Client: Which surface does my antibody Fv cover on this Streptomyces protein of peptidase inhibitor family I36?
Target: MGTTAHAAQSAQSAQSAQSVQSVQGEPTVRIMAGSCSSGNFCMFDLVNYNAGSTTSTNLWRDIVHDDDNFAGNHWRDGNGNLTTQVMDNRTSSVKNESGCRVYLWSNPGYSGENIAYSDGSWDPDLGARPFVGDNAASSADFSC
Starting Fv: VH: EVQLVESGGGLVQPGGSLRLSCAASGFTDGSSQTHWVRQAPGKGLEWVAAINHNSGNTYYADSVKGRFTISADTSKNTAYLQMNSLRAEDTAVYYCSRYDTPYNQRVWGQGTLVTVSS VL: DIQMTQSPSSLSASVGDRVTITCRASQDINFNLAWYQQKPGKAPKLLIYSADRLQSGVPSRFSGSRSGTDFTLTISSLQPEDFATYYCQQIWSAPLTFGQGTKVEIK

Co-folded model of the target and the binder:
Amino acid sequence: MGTTAHAAQSAQSAQSAQSVQSVQGEPTVRIMAGSCSSGNFCMFDLVNYNAGSTTSTNLWRDIVHDDDNFAGNHWRDGNGNLTTQVMDNRTSSVKNESGCRVYLWSNPGYSGENIAYSDGSWDPDLGARPFVGDNAASSADFSC
Amino acid sequence: EVQLVESGGGLVQPGGSLRLSCAASGFTDGSSQTHWVRQAPGKGLEWVAAINHNSGNTYYADSVKGRFTISADTSKNTAYLQMNSLRAEDTAVYYCSRYDTPYNQRVWGQGTLVTVSS
Amino acid sequence: DIQMTQSPSSLSASVGDRVTITCRASQDINFNLAWYQQKPGKAPKLLIYSADRLQSGVPSRFSGSRSGTDFTLTISSLQPEDFATYYCQQIWSAPLTFGQGTKVEIK
């Protein structure tokens, strides 16, 4: 088990508009790897926006507001379910469809090294960015 | 309070080796990156290398790839730049730089001079 | 590699003047540009990060702006302590290249 009541209240991240929770015996809508709905800043565990992932390794998280500590957040999987896998220091690619400039930070609390993404920009590989880098992001804030 | 001190510079012949150290004091722990930037006498700044202390990821300028190696020892709060196959054009003051989160500032050392000549 | 073309290479100005220094990136770097000030014999000092964000402790007469791949540092009213060399640096992709520098001399 392990899930607490306040885990459902983690960060005010936007859910993918395509997420559908299934009931036993009903079809589910799979979340396509790399999808990023308008209004969101989208983060992916794997490079190239999770290209080639399976349902269980399509780990993603979308946000619409500042998030001061990724350690309080868990990845969602290819069915849209919240997993037990903590997001902090695991982001490898991003898409910014938020309408805002987004800063990705190496430390919690919008501190440390940062890299900025203009609206509509995508980054397939944070490992190419010496500032922050692969598997090093811990917070994000928006400038609108 | 926070301080970076470079050491290990000196005079060396072409083809020789040196190891530079960037000792950090007063920094709170946590993830950080160390950058090396050099400046040849009378010239502009040139970025050389960087390491992310948490991930171990390293990055190099084209002019030093294959010859320089950046590393870090978190137990000593120190980063290193191993310089092999040195050339005259590597002559410069070498600075290290790190971000100091509590004071929201980028901290630089005083620099250490490397001179490569016959 | 991303080249940063900085201009002018030097300028002379009087106290109180508005000074403008430009950098152009050879490819898109988003807002990922920093401006540094360096005085003789000293390490560089960060003035502006993310193209237009003022670093803590830096006087408000310094500002930065971006238009596509063109970036500008402005000193609204030059002071005697602003006599220095200024560098831009792109922080998007290694190598994290600097511009050639602009030496600002007080006339």

Consultant: It covers strands and loops from about R101 to A136. The heavy chain (HC) faces target N107, E113 and the P130 to V132 loop. The light chain (LC) lies across R101, Y103 and N114 to S118, and also reaches F131. Binder residues carry HC or LC, target residues have no prefix, and numbering is sequential along each chain. All structures and binding effects here are computed, not measured, and may be mistaken.

Client: How does HC H35E/Y99H rank against the starting design, our reference?

Consultant: Below it in predicted binding. HC E35 still rests on F131, and HC H99 adds E113 to the tyrosine's G112 contact, but HC Q33 loses its hydrogen bonds to the P130 and V132 backbone. A carboxylate beside an aromatic ring may be costly, though either mutation could be responsible.

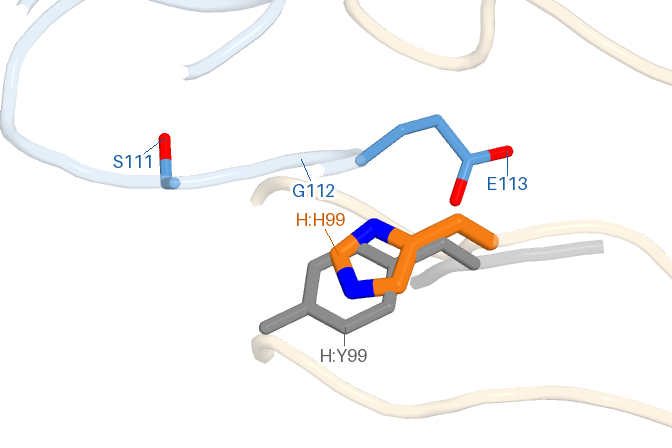
HC Y99H near target S111, G112 and E113, with the old side chain gray, the new one orange and target residues blue. The close-ups each come from a single predicted structure, whose polar contacts are dashed; the text counts only contacts that most of the models share.

Client: Is HC S31E/S55T expected to keep, gain or lose binding?

Consultant: It is likely to keep it, so the reference stays. HC 31 gives up its hydrogen bond to N107, which seems dispensable. HC S55 grazes D134, and threonine only extends that light touch to N135 and A136.

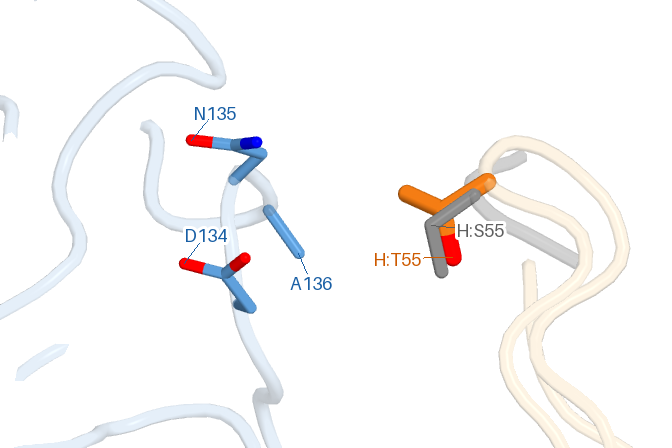
HC S55T beside target D134, N135 and A136.

Client: Would LC Y49F/R53F make binding worse or better?

Consultant: Worse, by prediction. LC 49 keeps N114 but trades W105 for F131. LC R53 lies against Y103 and hydrogen-bonds to it and S143, whereas phenylalanine finds no lasting contact. Losing those polar links may outweigh removing a positive charge near R101.

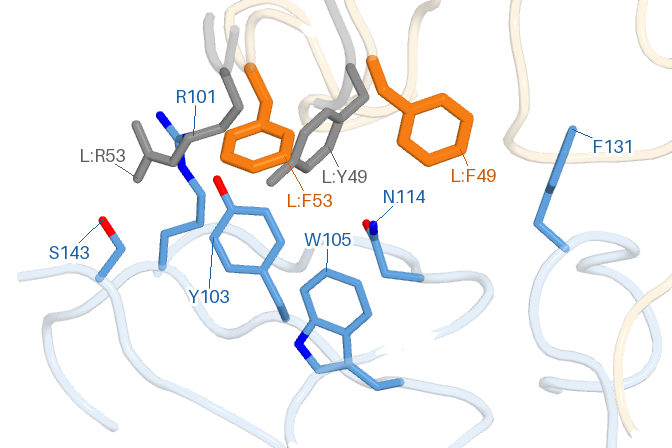
LC Y49F/R53F with target R101, Y103, W105, N114, F131 and S143.

Client: Evaluate HC Y59W with LC R53Y/A94Y/L96F.

Consultant: Predicted affinity falls sharply, and the complex cannot be modelled reliably, so the new contacts are unknown. In the reference, HC Y59, LC A94 and LC L96 all sit near P130. Enlarging them together may crowd that loop, but the LC R53 contact with Y103 is also at stake.

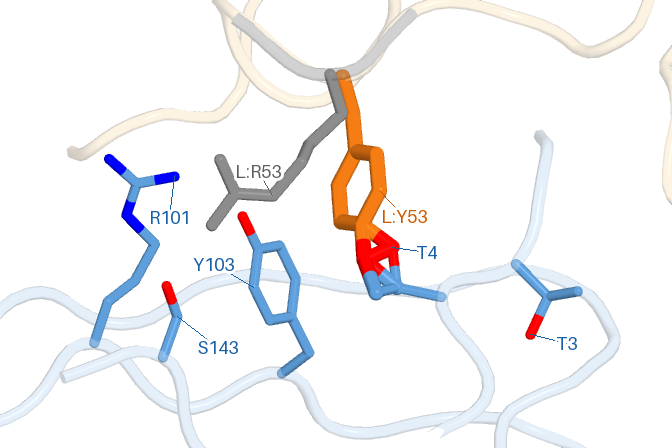
LC R53Y with target T3, T4, R101, Y103 and S143.

Client: Where does LC I91D rank?

Consultant: Below the reference in predicted binding. Both side chains, in CDR-L3, meet F131, and HC Q33 loses its bond to the V132 backbone. Aspartate probably pays for shedding water beside a ring that cannot balance its charge.

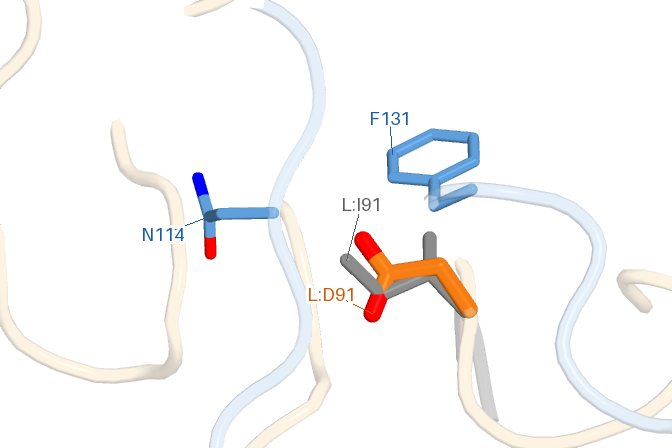
LC I91D near target N114 and F131.

Client: Should HC Q33E/N57Q/Y99G with LC D52N keep, gain or lose binding?

Consultant: It is likely to lose binding. HC E33 puts a negative charge near E113 and drops the P130 backbone bond, while the LC 52 salt bridge to R101 becomes a neutral hydrogen bond. HC Q57 gains a bond to the G127 backbone, and HC G99 swaps G112 packing for a backbone bond to E113. The charge changes plausibly outweigh those gains.

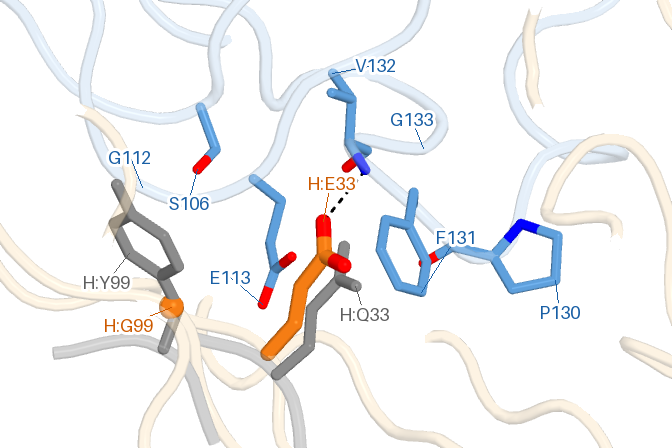
HC Q33E/Y99G with target S106, G112, E113 and P130 to G133.

Client: Would LC W92F/S93T be worse or better?

Consultant: Worse in the model. LC W92 spans I115, Y117, D123 and R129, while the smaller ring reaches only I115 and R129. LC T93 turns a faint contact into a hydrogen bond with R129, apparently too little to compensate.

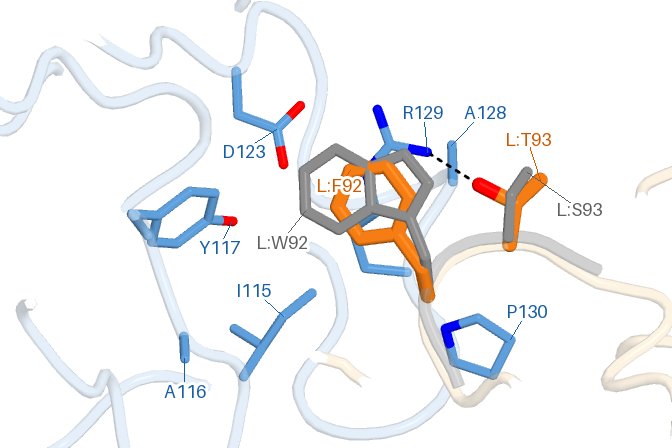
LC W92F/S93T against target I115 to Y117, D123 and A128 to P130.

Client: What does HC Q33N do to affinity?

Consultant: Predicted affinity increases, making this the reference. Glutamine leans on E113 and F131 and bonds to the P130 and V132 backbone. Asparagine hydrogen-bonds to E113 itself and to the P130 and F131 backbone. HC H35 also gains a bond to E113, and HC D29 one to N107. The shorter neutral amide seems better placed between the acid and the loop.

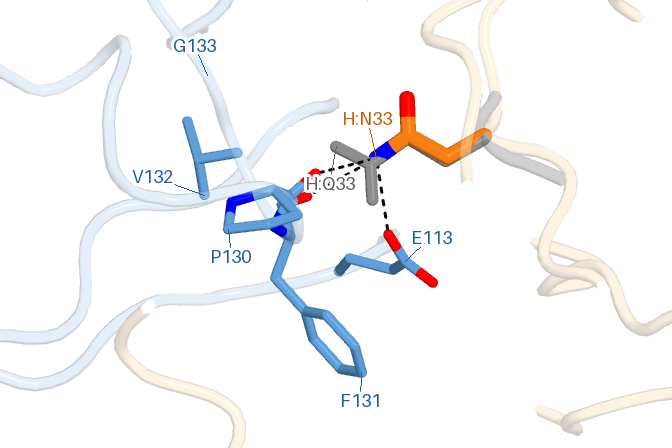
HC Q33N with target E113 and P130 to G133.

Client: How does LC F31Y/I91T rank?

Consultant: Above the reference in predicted binding, so both mutations carry forward. LC 31 still lies against R101 and S118, LC 91 stays on F131, and LC A94 now meets P130. These similar contacts explain little of the gain. Threonine, unlike aspartate, is uncharged and branched like isoleucine, which may suit F131, but neither mutation can be credited alone.

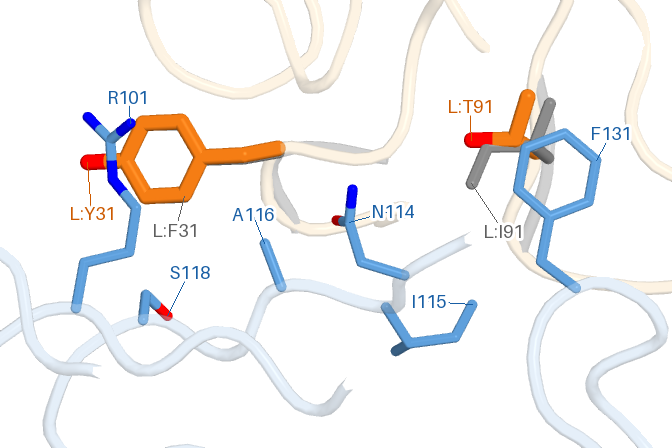
LC F31Y/I91T with target R101, N114 to A116, S118 and F131.

Client: Does HC N54G with LC N32D keep, gain or lose binding?

Consultant: It is expected to lose binding. HC 54 has no persistent contact either way. LC D32 retains the asparagine's contacts with I115 and A116, including the backbone bond, while LC N30 slips off Y117. The cause is unclear, though a charge against that nonpolar stretch could be unfavorable.

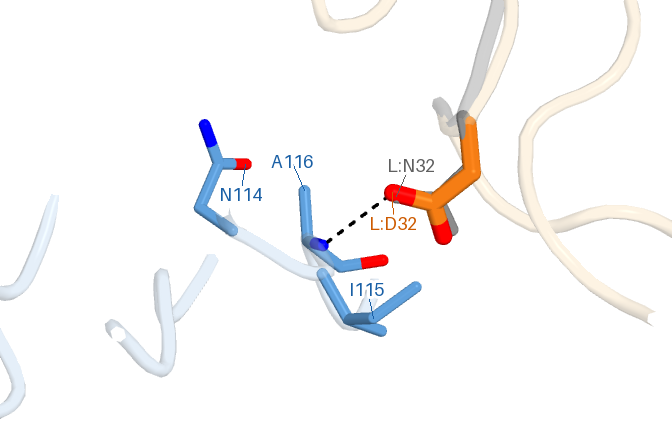
LC N32D beside target N114, I115 and A116.

Client: Would HC H35R/N52F with LC D52R/T91L be worse or better?

Consultant: Much worse, by prediction. LC R52 replaces the salt bridge to R101 with like-charge repulsion. HC F52 lies on P130 and F131 but cannot make the asparagine's bond to the V132 backbone. HC R35 upgrades its E113 hydrogen bond to a salt bridge, and LC L91 still meets F131. The charge reversal and lost backbone bond are plausible causes, as is crowding around F131.

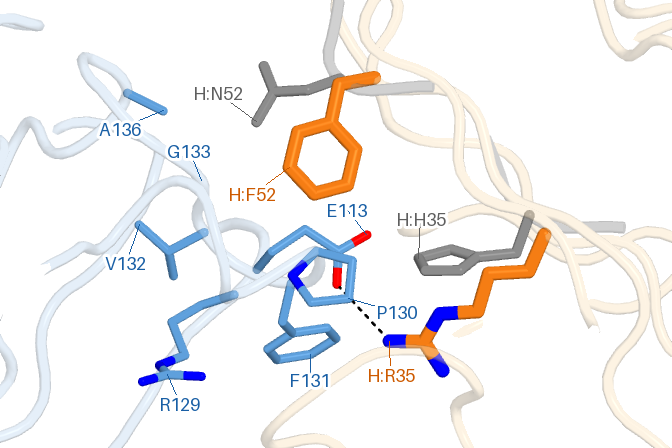
HC H35R/N52F with target E113, R129 to G133 and A136.

Client: Evaluate the effect of HC Y59R/Y99F.

Consultant: Computed affinity drops steeply. HC R59 keeps the G127 backbone bond but loses the tyrosine's packing on P130, and HC N52 lets go of V132. HC F99 keeps G112 and adds E113. Aromatic rings pair well with proline, so that loss may matter, though the missing HC 99 hydroxyl could too.

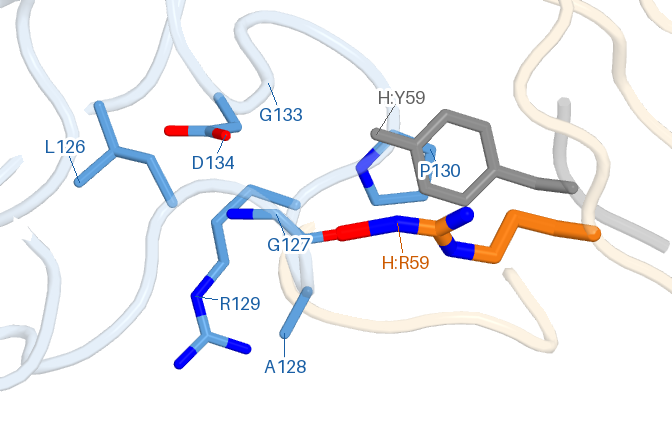
HC Y59R near target L126 to P130, G133 and D134.

Client: Where does HC S31P/P102K with LC N30D/L96A rank?

Consultant: Above the reference in predicted binding, and it takes over. LC D30 keeps its Y117 and S118 contacts and adds a hydrogen bond to S121, as suits a carboxylate among hydroxyls. LC A96 largely withdraws from P130 and F131, while HC H35 gains contact with P130 and HC Y59 with R129, so the smaller residue may let the loop settle. HC 31 still only brushes N107, and HC 102 remains without a stable contact. Individual contributions cannot be separated.

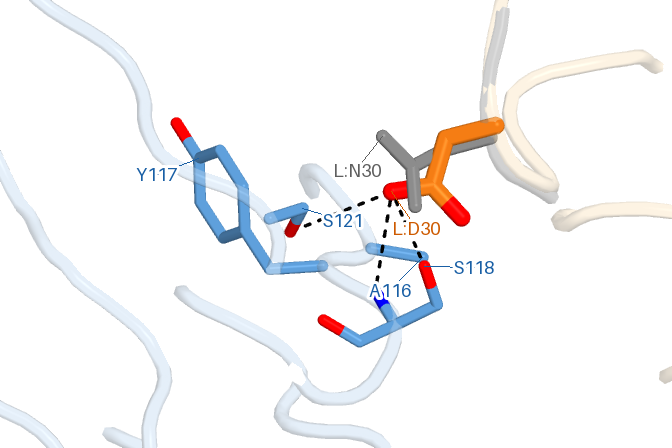
LC N30D with target A116, Y117, S118 and S121.

Client: Is HC T101S likely to keep, gain or lose binding?

Consultant: It is predicted to keep it, so threonine stays. Threonine rests on N107 and S111. Serine gives up S111 but hydrogen-bonds to N107 and the G112 backbone, apparently an even trade.

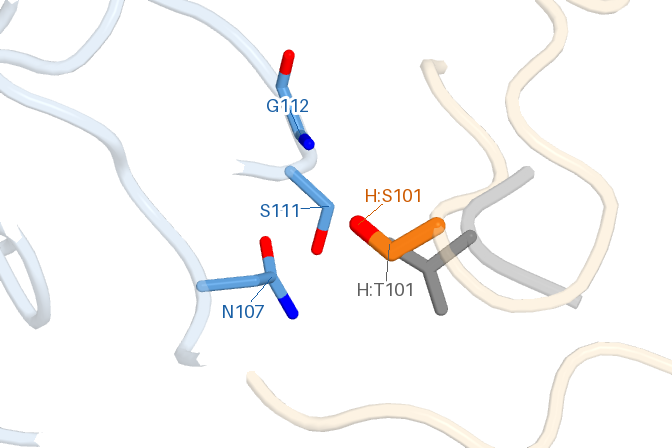
HC T101S with target N107, S111 and G112.

Client: Which design is best overall?

Consultant: The one with HC S31P/Q33N/P102K and LC N30D/F31Y/I91T/L96A. Its interface is modelled confidently, and its predicted binding is far better than the starting design's.
Final Fv: VH: EVQLVESGGGLVQPGGSLRLSCAASGFTDGPSNTHWVRQAPGKGLEWVAAINHNSGNTYYADSVKGRFTISADTSKNTAYLQMNSLRAEDTAVYYCSRYDTKYNQRVWGQGTLVTVSS VL: DIQMTQSPSSLSASVGDRVTITCRASQDIDYNLAWYQQKPGKAPKLLIYSADRLQSGVPSRFSGSRSGTDFTLTISSLQPEDFATYYCQQTWSAPATFGQGTKVEIK

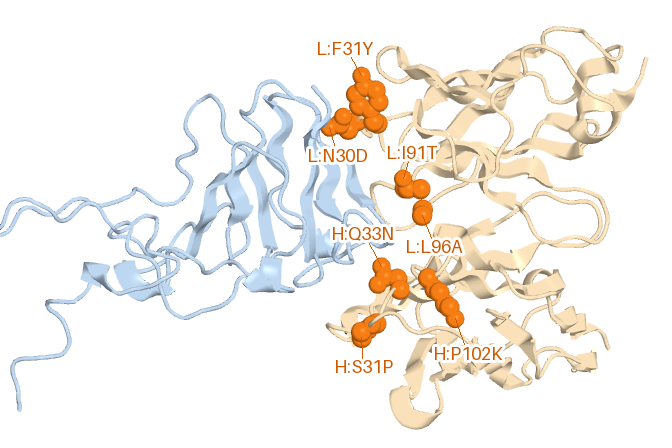
The final complex, with the target pale blue, the binder pale orange and side chains that differ from the start as orange spheres.

Client: What does this target want from a binder?

Consultant: The predictions favor compact hydrogen-bonding groups around E113 and the P130 to V132 backbone, namely HC N33, H35 and N52, with HC R106 supplying a salt bridge to E113. Near F131 they favor modest, uncharged side chains such as LC T91 and A96. Aromatics suit particular places: HC Y59 on P130, HC Y99 by G112, LC Y49 on W105, and the broad LC W92 across I115, Y117 and R129.

Along the strands, they favor acidic LC D52 opposite R101, LC Y31 beside it, LC R53 bonding to Y103, neutral LC N32 at A116, and an acceptor such as LC D30 by S118 and S121. HC 31, 55 and 101 appear more tolerant.

They disfavor acids against F131 or beside E113, a positive charge at LC 52, a smaller ring at LC 92 and added bulk around P130. Most of these preferences are inferred from combined mutations, with the clearest support for asparagine at HC 33 and against aspartate at LC 91.